A minibinder against a response regulator receiver protein from Allomuricauda

A tryptophan, carried on a helix among other hydrophobic residues, was the most distinctive feature of the binding site on the target, a response regulator receiver protein from Allomuricauda. All structures and binding effects described here were predicted by a model, and experiments might show something different.

The target sequence, possibly one domain of the protein, was: MEKTIILVDDDPTFNWVSSKLIQKVSPDLKVKEFSNGRMALDFLQDNFNEKDHYTILLDINMPEMNGWEFMDAIEKSDWANSKSISVYIVSSSTDPSDMETARTYGLIKDYLQKPLNFDVVTDIVSQQ

The starting minibinder, of 79 residues, was: MARMSRRSRRRRRRLRRRLRAARRVARRRRLSDKVRRRLLRILRILLAILDSADDSDDSDDDLDWILDMIIDVLRMINQ

This is the structural model for those sequences.
């Protein structure tokens, strides 16, 4: 069983800092970074292993495929399920409607504010 | 506040001073606008991590990591 963190955010600085933070908290986790939802979805479609777990840290506002479009695609897929996939929204948005929209997706575990910190990452890792 | 030790508060103050100093270096150094914006954004994120509202006493390892990240930024500035 392998555990992978999927960072999906169009901000390369956020991805770089967040990857460093995740690897500090849990050096054994694989971290994959994608700049949009389409690339992340293509990776999962091509590489999904039902014996592994994927934790997706997902931005909302991205070009190509935004976070909600990504969630719609994941929920239509045959391979995604709550045993193999956990999603956390990671956003700067404080809009209550975004938080409410996140609640409509069963795979979304939580809505988190940017930036990630030590305590939040520790909690995410411990929930796997 | 009651959760933080005096030693932890001193370490955090020193790290904030180092972050502010690194920001001043990044602003003054002759860098491209793209590189400068990236380095300043990294430093802003590190400050936010250090100043998180939900922080209890951070371990020495967590604060050491922030220091290591500051050193990495300073190396990028000097490239």
């Amino acid at each position: 069983m392998e555990k992978t963190i999927i960072l999906v955010d169009d901000d390369p600085t956020f991805n770089w800092v967040s990857s460093k933070l995740i690897q500090k908290v849990s050096p054994d986790l694989k971290v994959k970074e994608f700049s949009n939802g389409r690339m992340a979805l293509d990776f999962l479609q091509d590489n999904f292993n039902e014996k592994d777990h994927y934790t997706i840290l997902l931005d909302i506002n991205m070009p190509e495929m935004n976070g909600w479009e990504f969630m719609d695609a994941i929920e239509k897929s045959d391979w995604a399920n709550s045993k193999s996939i956990s999603v956390y929204i990671v956003s700067s948005s404080t809009d209550p409607s975004d938080m409410e929209t996140a609640r409509t997706y069963g795979l979304i575990k939580d809505y988190l504010q940017k930036p990630l910190n030590f305590d939040v990452v520790t909690d995410i890792v411990s929930q796997q | 506040m009651a959760r933080m030790s005096r030693r932890s508060r001193r370490r955090r103050r020193r790290l904030r001073r180092r972050l502010r100093a690194a920001r001043r270096v990044a602003r003054r150094r002759r860098l491209s606008d793209k590189v400068r914006r990236r380095l300043l954004r990294i430093l802003r994120i590190l400050l936010a991590i250090l100043d998180s509202a939900d922080d209890s006493d951070d371990s020495d390892d967590d604060l050491d990591w922030i220091l290591d990240m500051i050193i990495d930024v300073l190396r990028m500035i000097n490239q």

The binder met the target with its second and third helices. Helix 2 ran past target D11, T13, W16 and V17 to P115, N117 and F118, while helix 3 covered target W16, K20, L21, K24 and F118. Each mutant was made from the running best and compared with it.

The first mutant changed D to V at position 62, in helix 3, where the aspartate lay against target F118. The change was predicted to be tolerated, without benefit, and was not kept. Valine still touched F118, although binder I49 lost its contact with that ring.

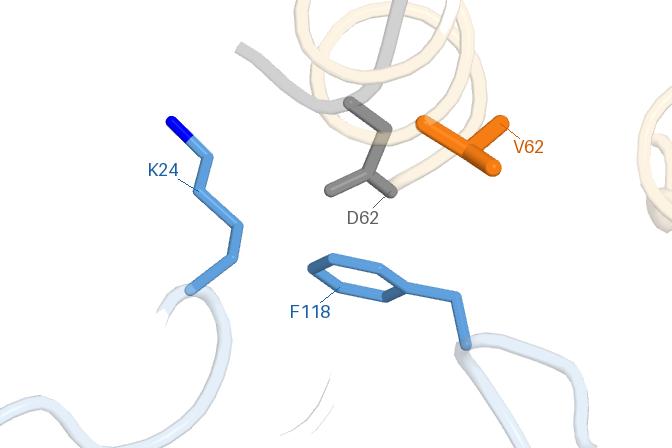
D to V at position 62 beside target K24 and F118, with the old side chain gray, the new one orange and target residues blue. Here and below, any dashes link polar atoms that lie close in one sampled model; the text goes by what most predictions agree on, which may be fewer bonds.

R to A at position 29 replaced a loop arginine that had no lasting contact with the target. This mutant was expected to be a stronger binder and became the running best. Alanine also stayed clear of the target, while binder I49 gained target P115 and binder S52 stopped resting against target N117. Any benefit was presumably indirect.

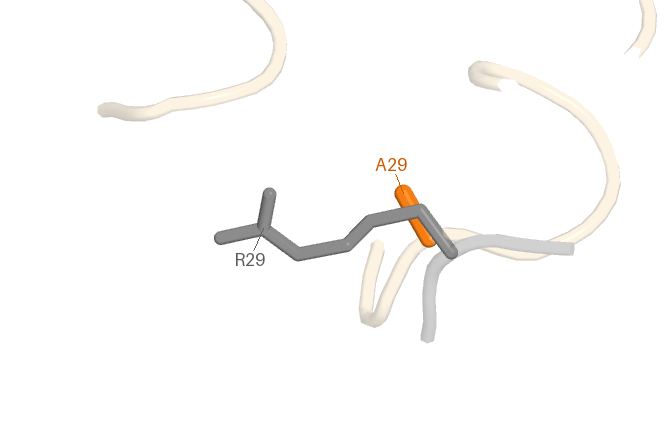
R to A at position 29, with no target residue near enough to draw.

In helix 3, D to T at position 72 altered another residue without a steady target partner. The result was a predicted gain, and it was carried forward. Threonine settled against target W16, and binder S52 regained target N117. A neutral side chain with a methyl group probably suited the indole ring better than a carboxylate, which is costly to remove from water.

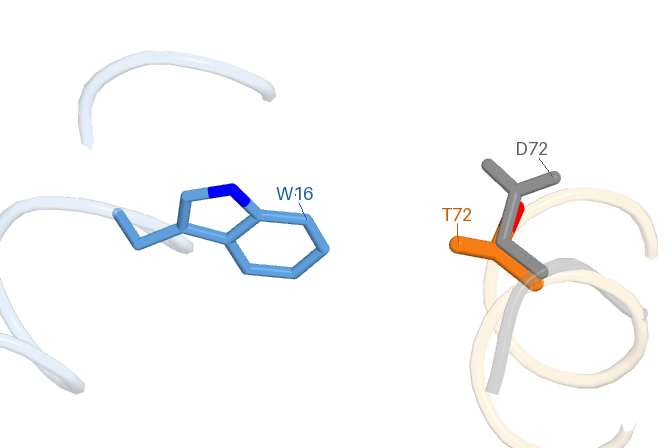
D to T at position 72, with target W16.

One mutant combined L to I at position 39, D to P at position 57 and S to V at position 59, in helix 2, the following loop and helix 3. None of the original residues touched the target consistently. By the model it was far less likely to bind, and it was discarded. It could not be placed reliably on the target. The binder's fold may have been disturbed, but no single change could be blamed.

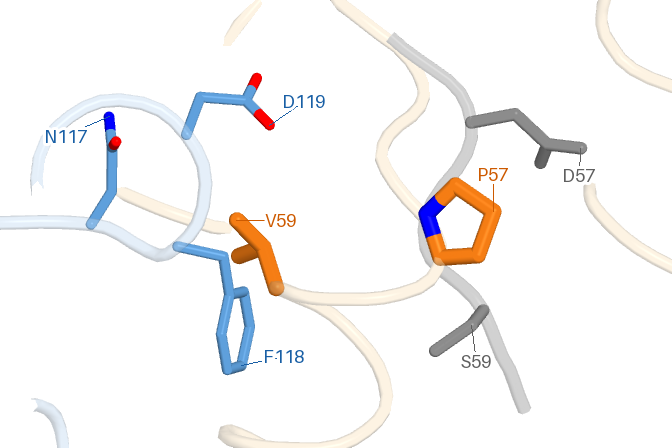
S to V at position 59 and D to P at position 57, overlaid on the earlier pose near target N117, F118 and D119.

R to D at position 41, A to D at position 48 and D to Y at position 62 were also made together. R41 had formed a salt bridge with target D11 and touched T13, A48 had met target P115, and D62 by now paired with target K24 besides touching F118. The set was predicted to be damaging and was dropped. The new residues still reached T13, P115 and F118, but both salt bridges disappeared, and binder I49 and I66 came away from F118. Any of these losses could have contributed.

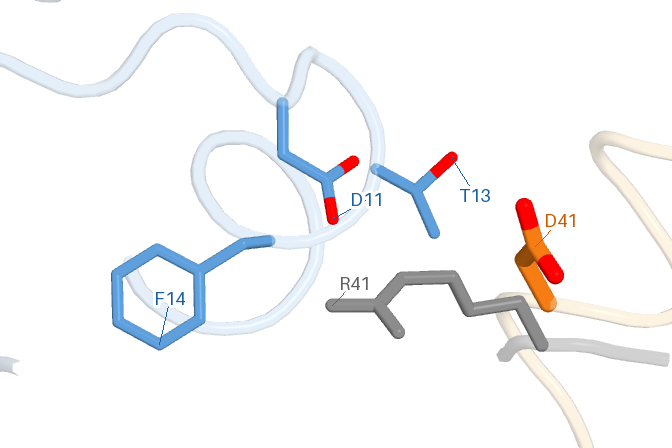
R to D at position 41, with target D11, T13 and F14.

R to Y at position 38 replaced a helix 2 arginine that only grazed target T13 and W16. Predicted binding hardly moved, so arginine stayed. Tyrosine lay against target P12 and T13, a gain perhaps offset by losses elsewhere, including the salt bridge from binder D62 to target K24.

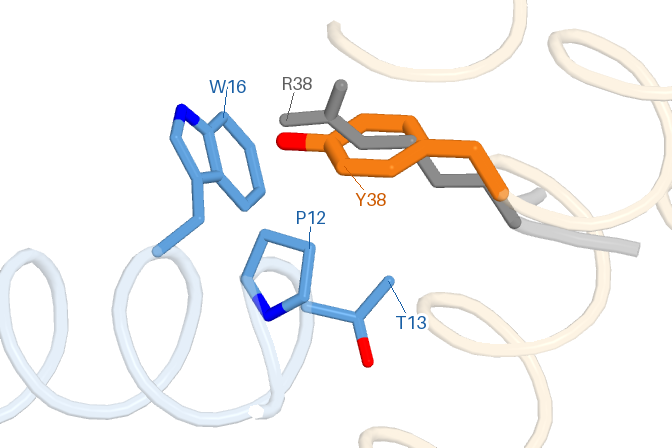
R to Y at position 38, with target P12, T13 and W16.

Further along helix 2, I to M at position 45 altered a residue resting on target V17. The change was predicted to be advantageous and was retained. Methionine kept V17 and also reached target T13 and F14, suggesting that its longer, flexible chain filled this largely nonpolar patch more completely.

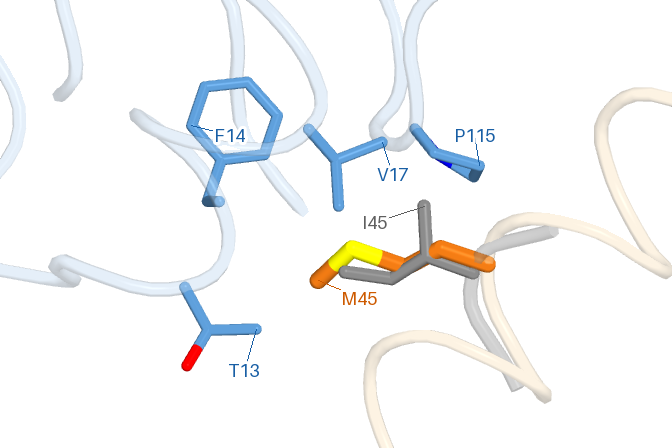
I to M at position 45, with target T13, F14, V17 and P115.

D to R at position 54 reversed the charge of a loop residue with no regular target contact. The mutant was about as likely to bind, by the model, and was not adopted. Arginine formed a salt bridge with target D119, but such pairs often contribute little where water competes for them.

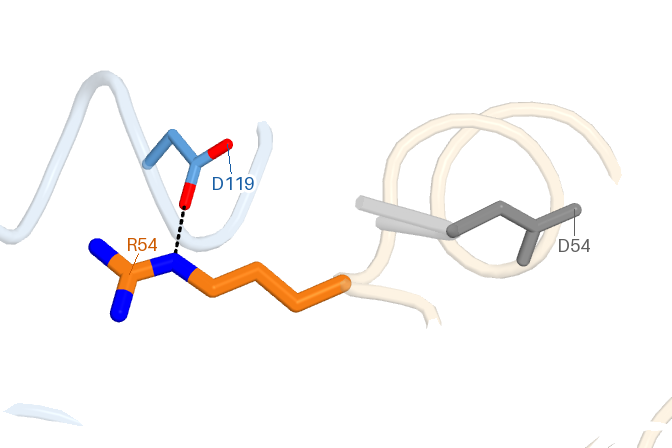
D to R at position 54, with target D119.

D to W at position 62 replaced the aspartate that paired with target K24 and touched F118. A weaker binder was expected, and the running best stood. Tryptophan met F118, but the salt bridge went, and binder I49, W65 and I66 all lost that ring. As the tyrosine mutant had suggested, a bulky residue here might crowd out its neighbors.

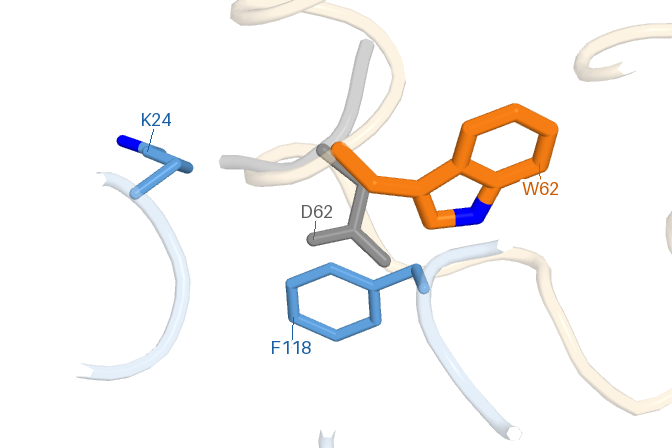
D to W at position 62, with target K24 and F118.

M to R at position 45 exchanged the methionine lying across target T13, F14 and V17. The predicted loss was large, and methionine was kept. Arginine still touched F14 and V17, and even made a salt bridge with target D11 and a hydrogen bond to T13. However, it came near the positive target K114, and binder T72 lost target W16. Placing a charge on this hydrophobic patch probably cost more than the polar bonds returned.

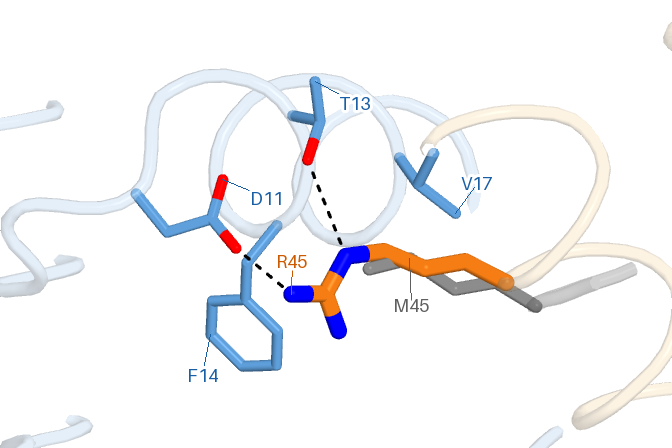
M to R at position 45, with target D11, T13, F14 and V17.

The next mutant joined A to T at position 22, R to Y at position 41 and D to Q at position 62. A22, in helix 1, had no steady target contact, whereas R41 engaged target D11 and T13, and D62 engaged target K24 and F118. It was more likely to bind, by the model, and all three changes entered the running best. T22 remained outside the interface, Y41 lay against D11 and T13 with a hydrogen bond to D11, and Q62 kept F118. Binder D61 took over the salt bridge to K24, and binder M45 reached target P115. The fit seemed closer, but the credit could not be divided.

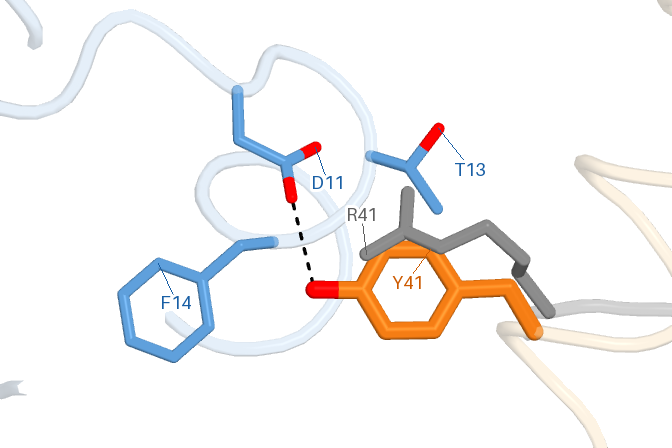
R to Y at position 41, with target D11, T13 and F14.

K to A at position 34 shortened a helix 2 lysine that lacked a target partner. The change was predicted to be neutral and was left out. Alanine likewise made no lasting contact, although binder I66 slipped off target F118.

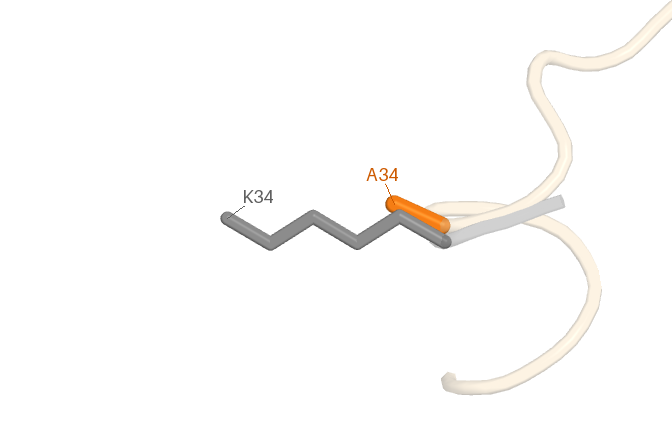
K to A at position 34, with no target residue within drawing range.

D to E at position 54 lengthened the loop aspartate, which now sat near the like charge of target D119. There was neither a predicted gain nor a loss, and aspartate remained. Glutamate only brushed D119. Together with the arginine mutant, this suggested that the position mattered little.

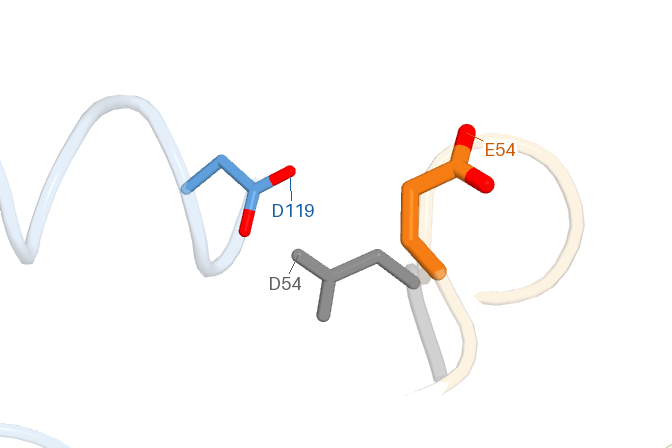
D to E at position 54, with target D119.

I to T at position 42 altered a helix 2 residue nestled against target T13, W16 and V17. This mutant was expected to be a much weaker binder and was rejected. Threonine scarcely reached those residues, and binder I66 lost target F118. The smaller, more polar side chain probably left the hydrophobic surface poorly covered.

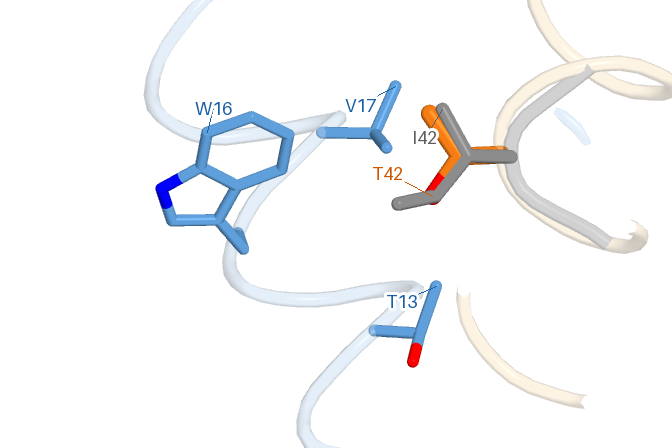
I to T at position 42, with target T13, W16 and V17.

D to G at position 33, in helix 2, was combined with D to S at position 61 and V to A at position 73, in helix 3. Only D61 had a steady contact, its salt bridge with target K24. The combination brought a predicted loss and was set aside. Serine offered K24 a hydrogen bond instead, and binder R38 drew away from target T13. The missing charge pair or a less stable binder could have been responsible, but the changes were not separated.

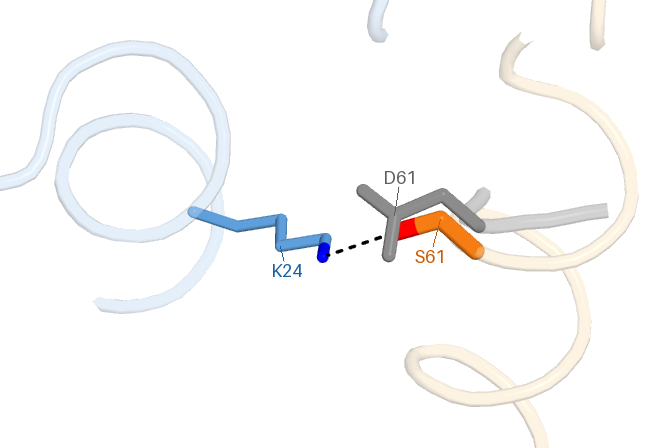
D to S at position 61, with target K24.

T to N at position 72 replaced the threonine against target W16. By the model, binding became less likely, so threonine stayed. Asparagine made only glancing contact with the ring. Like the original aspartate, it lacked the methyl group that seemed useful here.

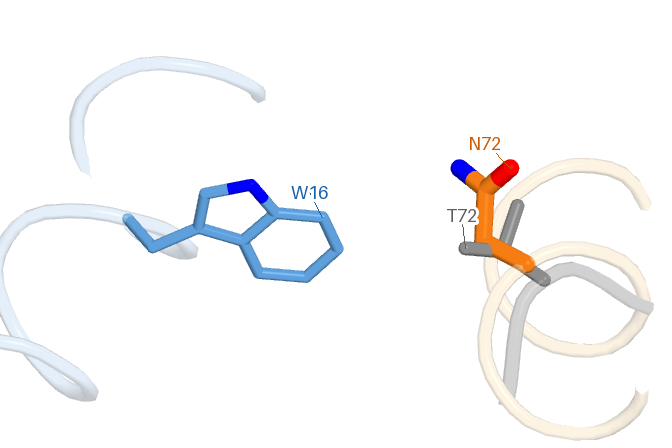
T to N at position 72, with target W16.

Q to V at position 62 exchanged the glutamine touching target F118. It was predicted to be severely damaging and was not kept. Valine still met F118, but binder I49 lost that ring and binder A48 lost target P115. Valine had been tolerated in place of aspartate in the starting design, so its cost apparently depended on the residue replaced and on the surrounding sequence. The contacts did not fully explain the size of the effect.

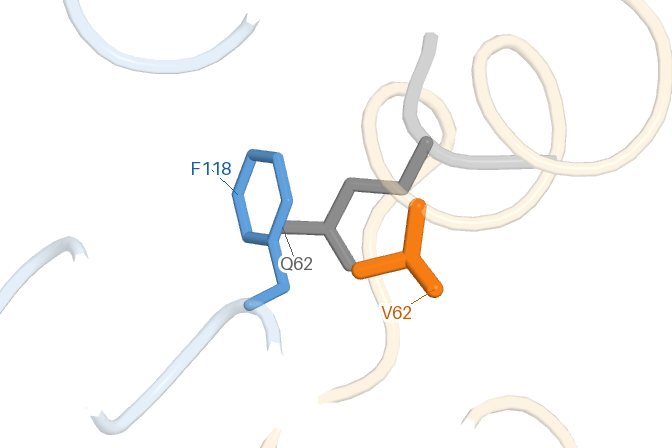
Q to V at position 62, with target F118.

A to F at position 48 enlarged the helix 2 residue facing target P115. The mutant was expected to be a weaker binder, and alanine was retained. Phenylalanine touched both P115 and target N117, and binder S52 gained a hydrogen bond to N117, but binder Y41 no longer lay against target D11. The ring may have shifted the helix.

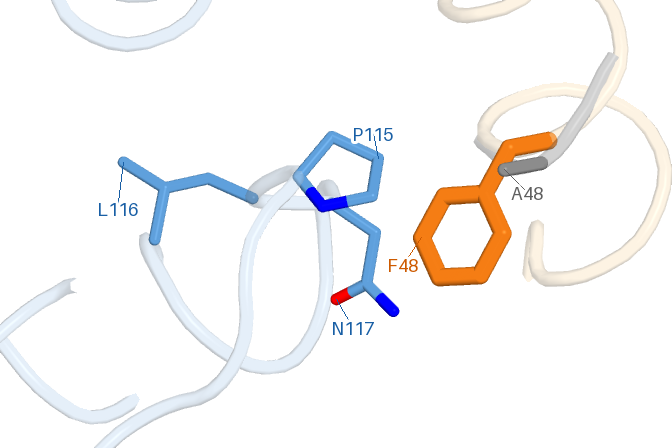
A to F at position 48, with target P115, L116 and N117.

I to K at position 49 replaced the helix 2 isoleucine adjoining target F118. A large predicted loss followed, and the change was discarded. No dependable bound arrangement emerged, so new contacts could not be assigned. A charge was probably ill suited to this hydrophobic part of the interface.

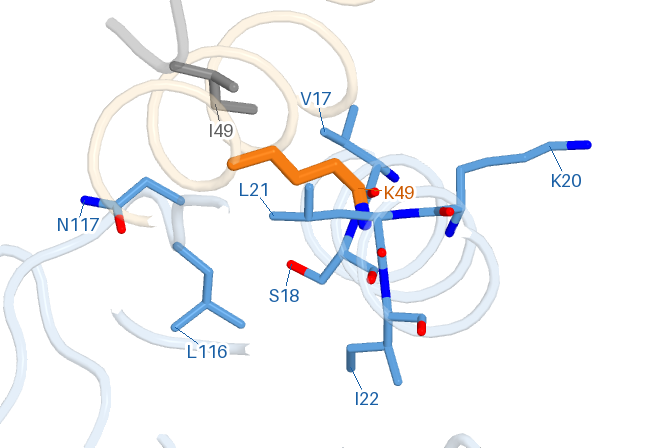
I to K at position 49, overlaid on the earlier pose near target residues including V17, L21, L116 and N117.

The best design overall carried A to T at position 22, R to A at position 29, R to Y at position 41, I to M at position 45, D to Q at position 62 and D to T at position 72. It was expected to be a much stronger binder than the starting design, and its interface was modelled with confidence.

Its sequence was: MARMSRRSRRRRRRLRRRLRATRRVARRARLSDKVRRRLLYILRMLLAILDSADDSDDSDDQLDWILDMIITVLRMINQ

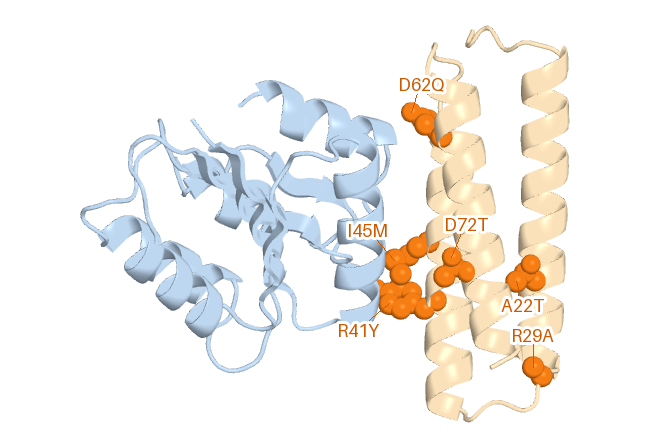
The whole final complex, with the target pale blue, the binder pale orange and side chains differing from the start as orange spheres.

Overall, the predictions favored a hydrophobic face on binder helix 2: isoleucine at 42 against target T13, W16 and V17, methionine at 45 extending to target F14 and P115, a small residue at 48, and isoleucine at 49 against target F118. On helix 3, threonine at 72 suited target W16 better than aspartate or asparagine did. Binder W65, I66, M69 and M76 completed the nonpolar surface but were never varied. Around this core, the preferred design had tyrosine at 41 beside target D11, glutamine at 62 beside target F118 and aspartate at 61 paired with target K24, although the evidence for 41 and 61 came only from combined changes. The predictions argued against positive charge at 45 or 49, a small polar residue at 42, large rings at 48 or 62, and valine in place of glutamine at 62. Extra contacts at 38 and 54 brought no predicted benefit, and new contacts generally appeared most useful when they left the hydrophobic core intact.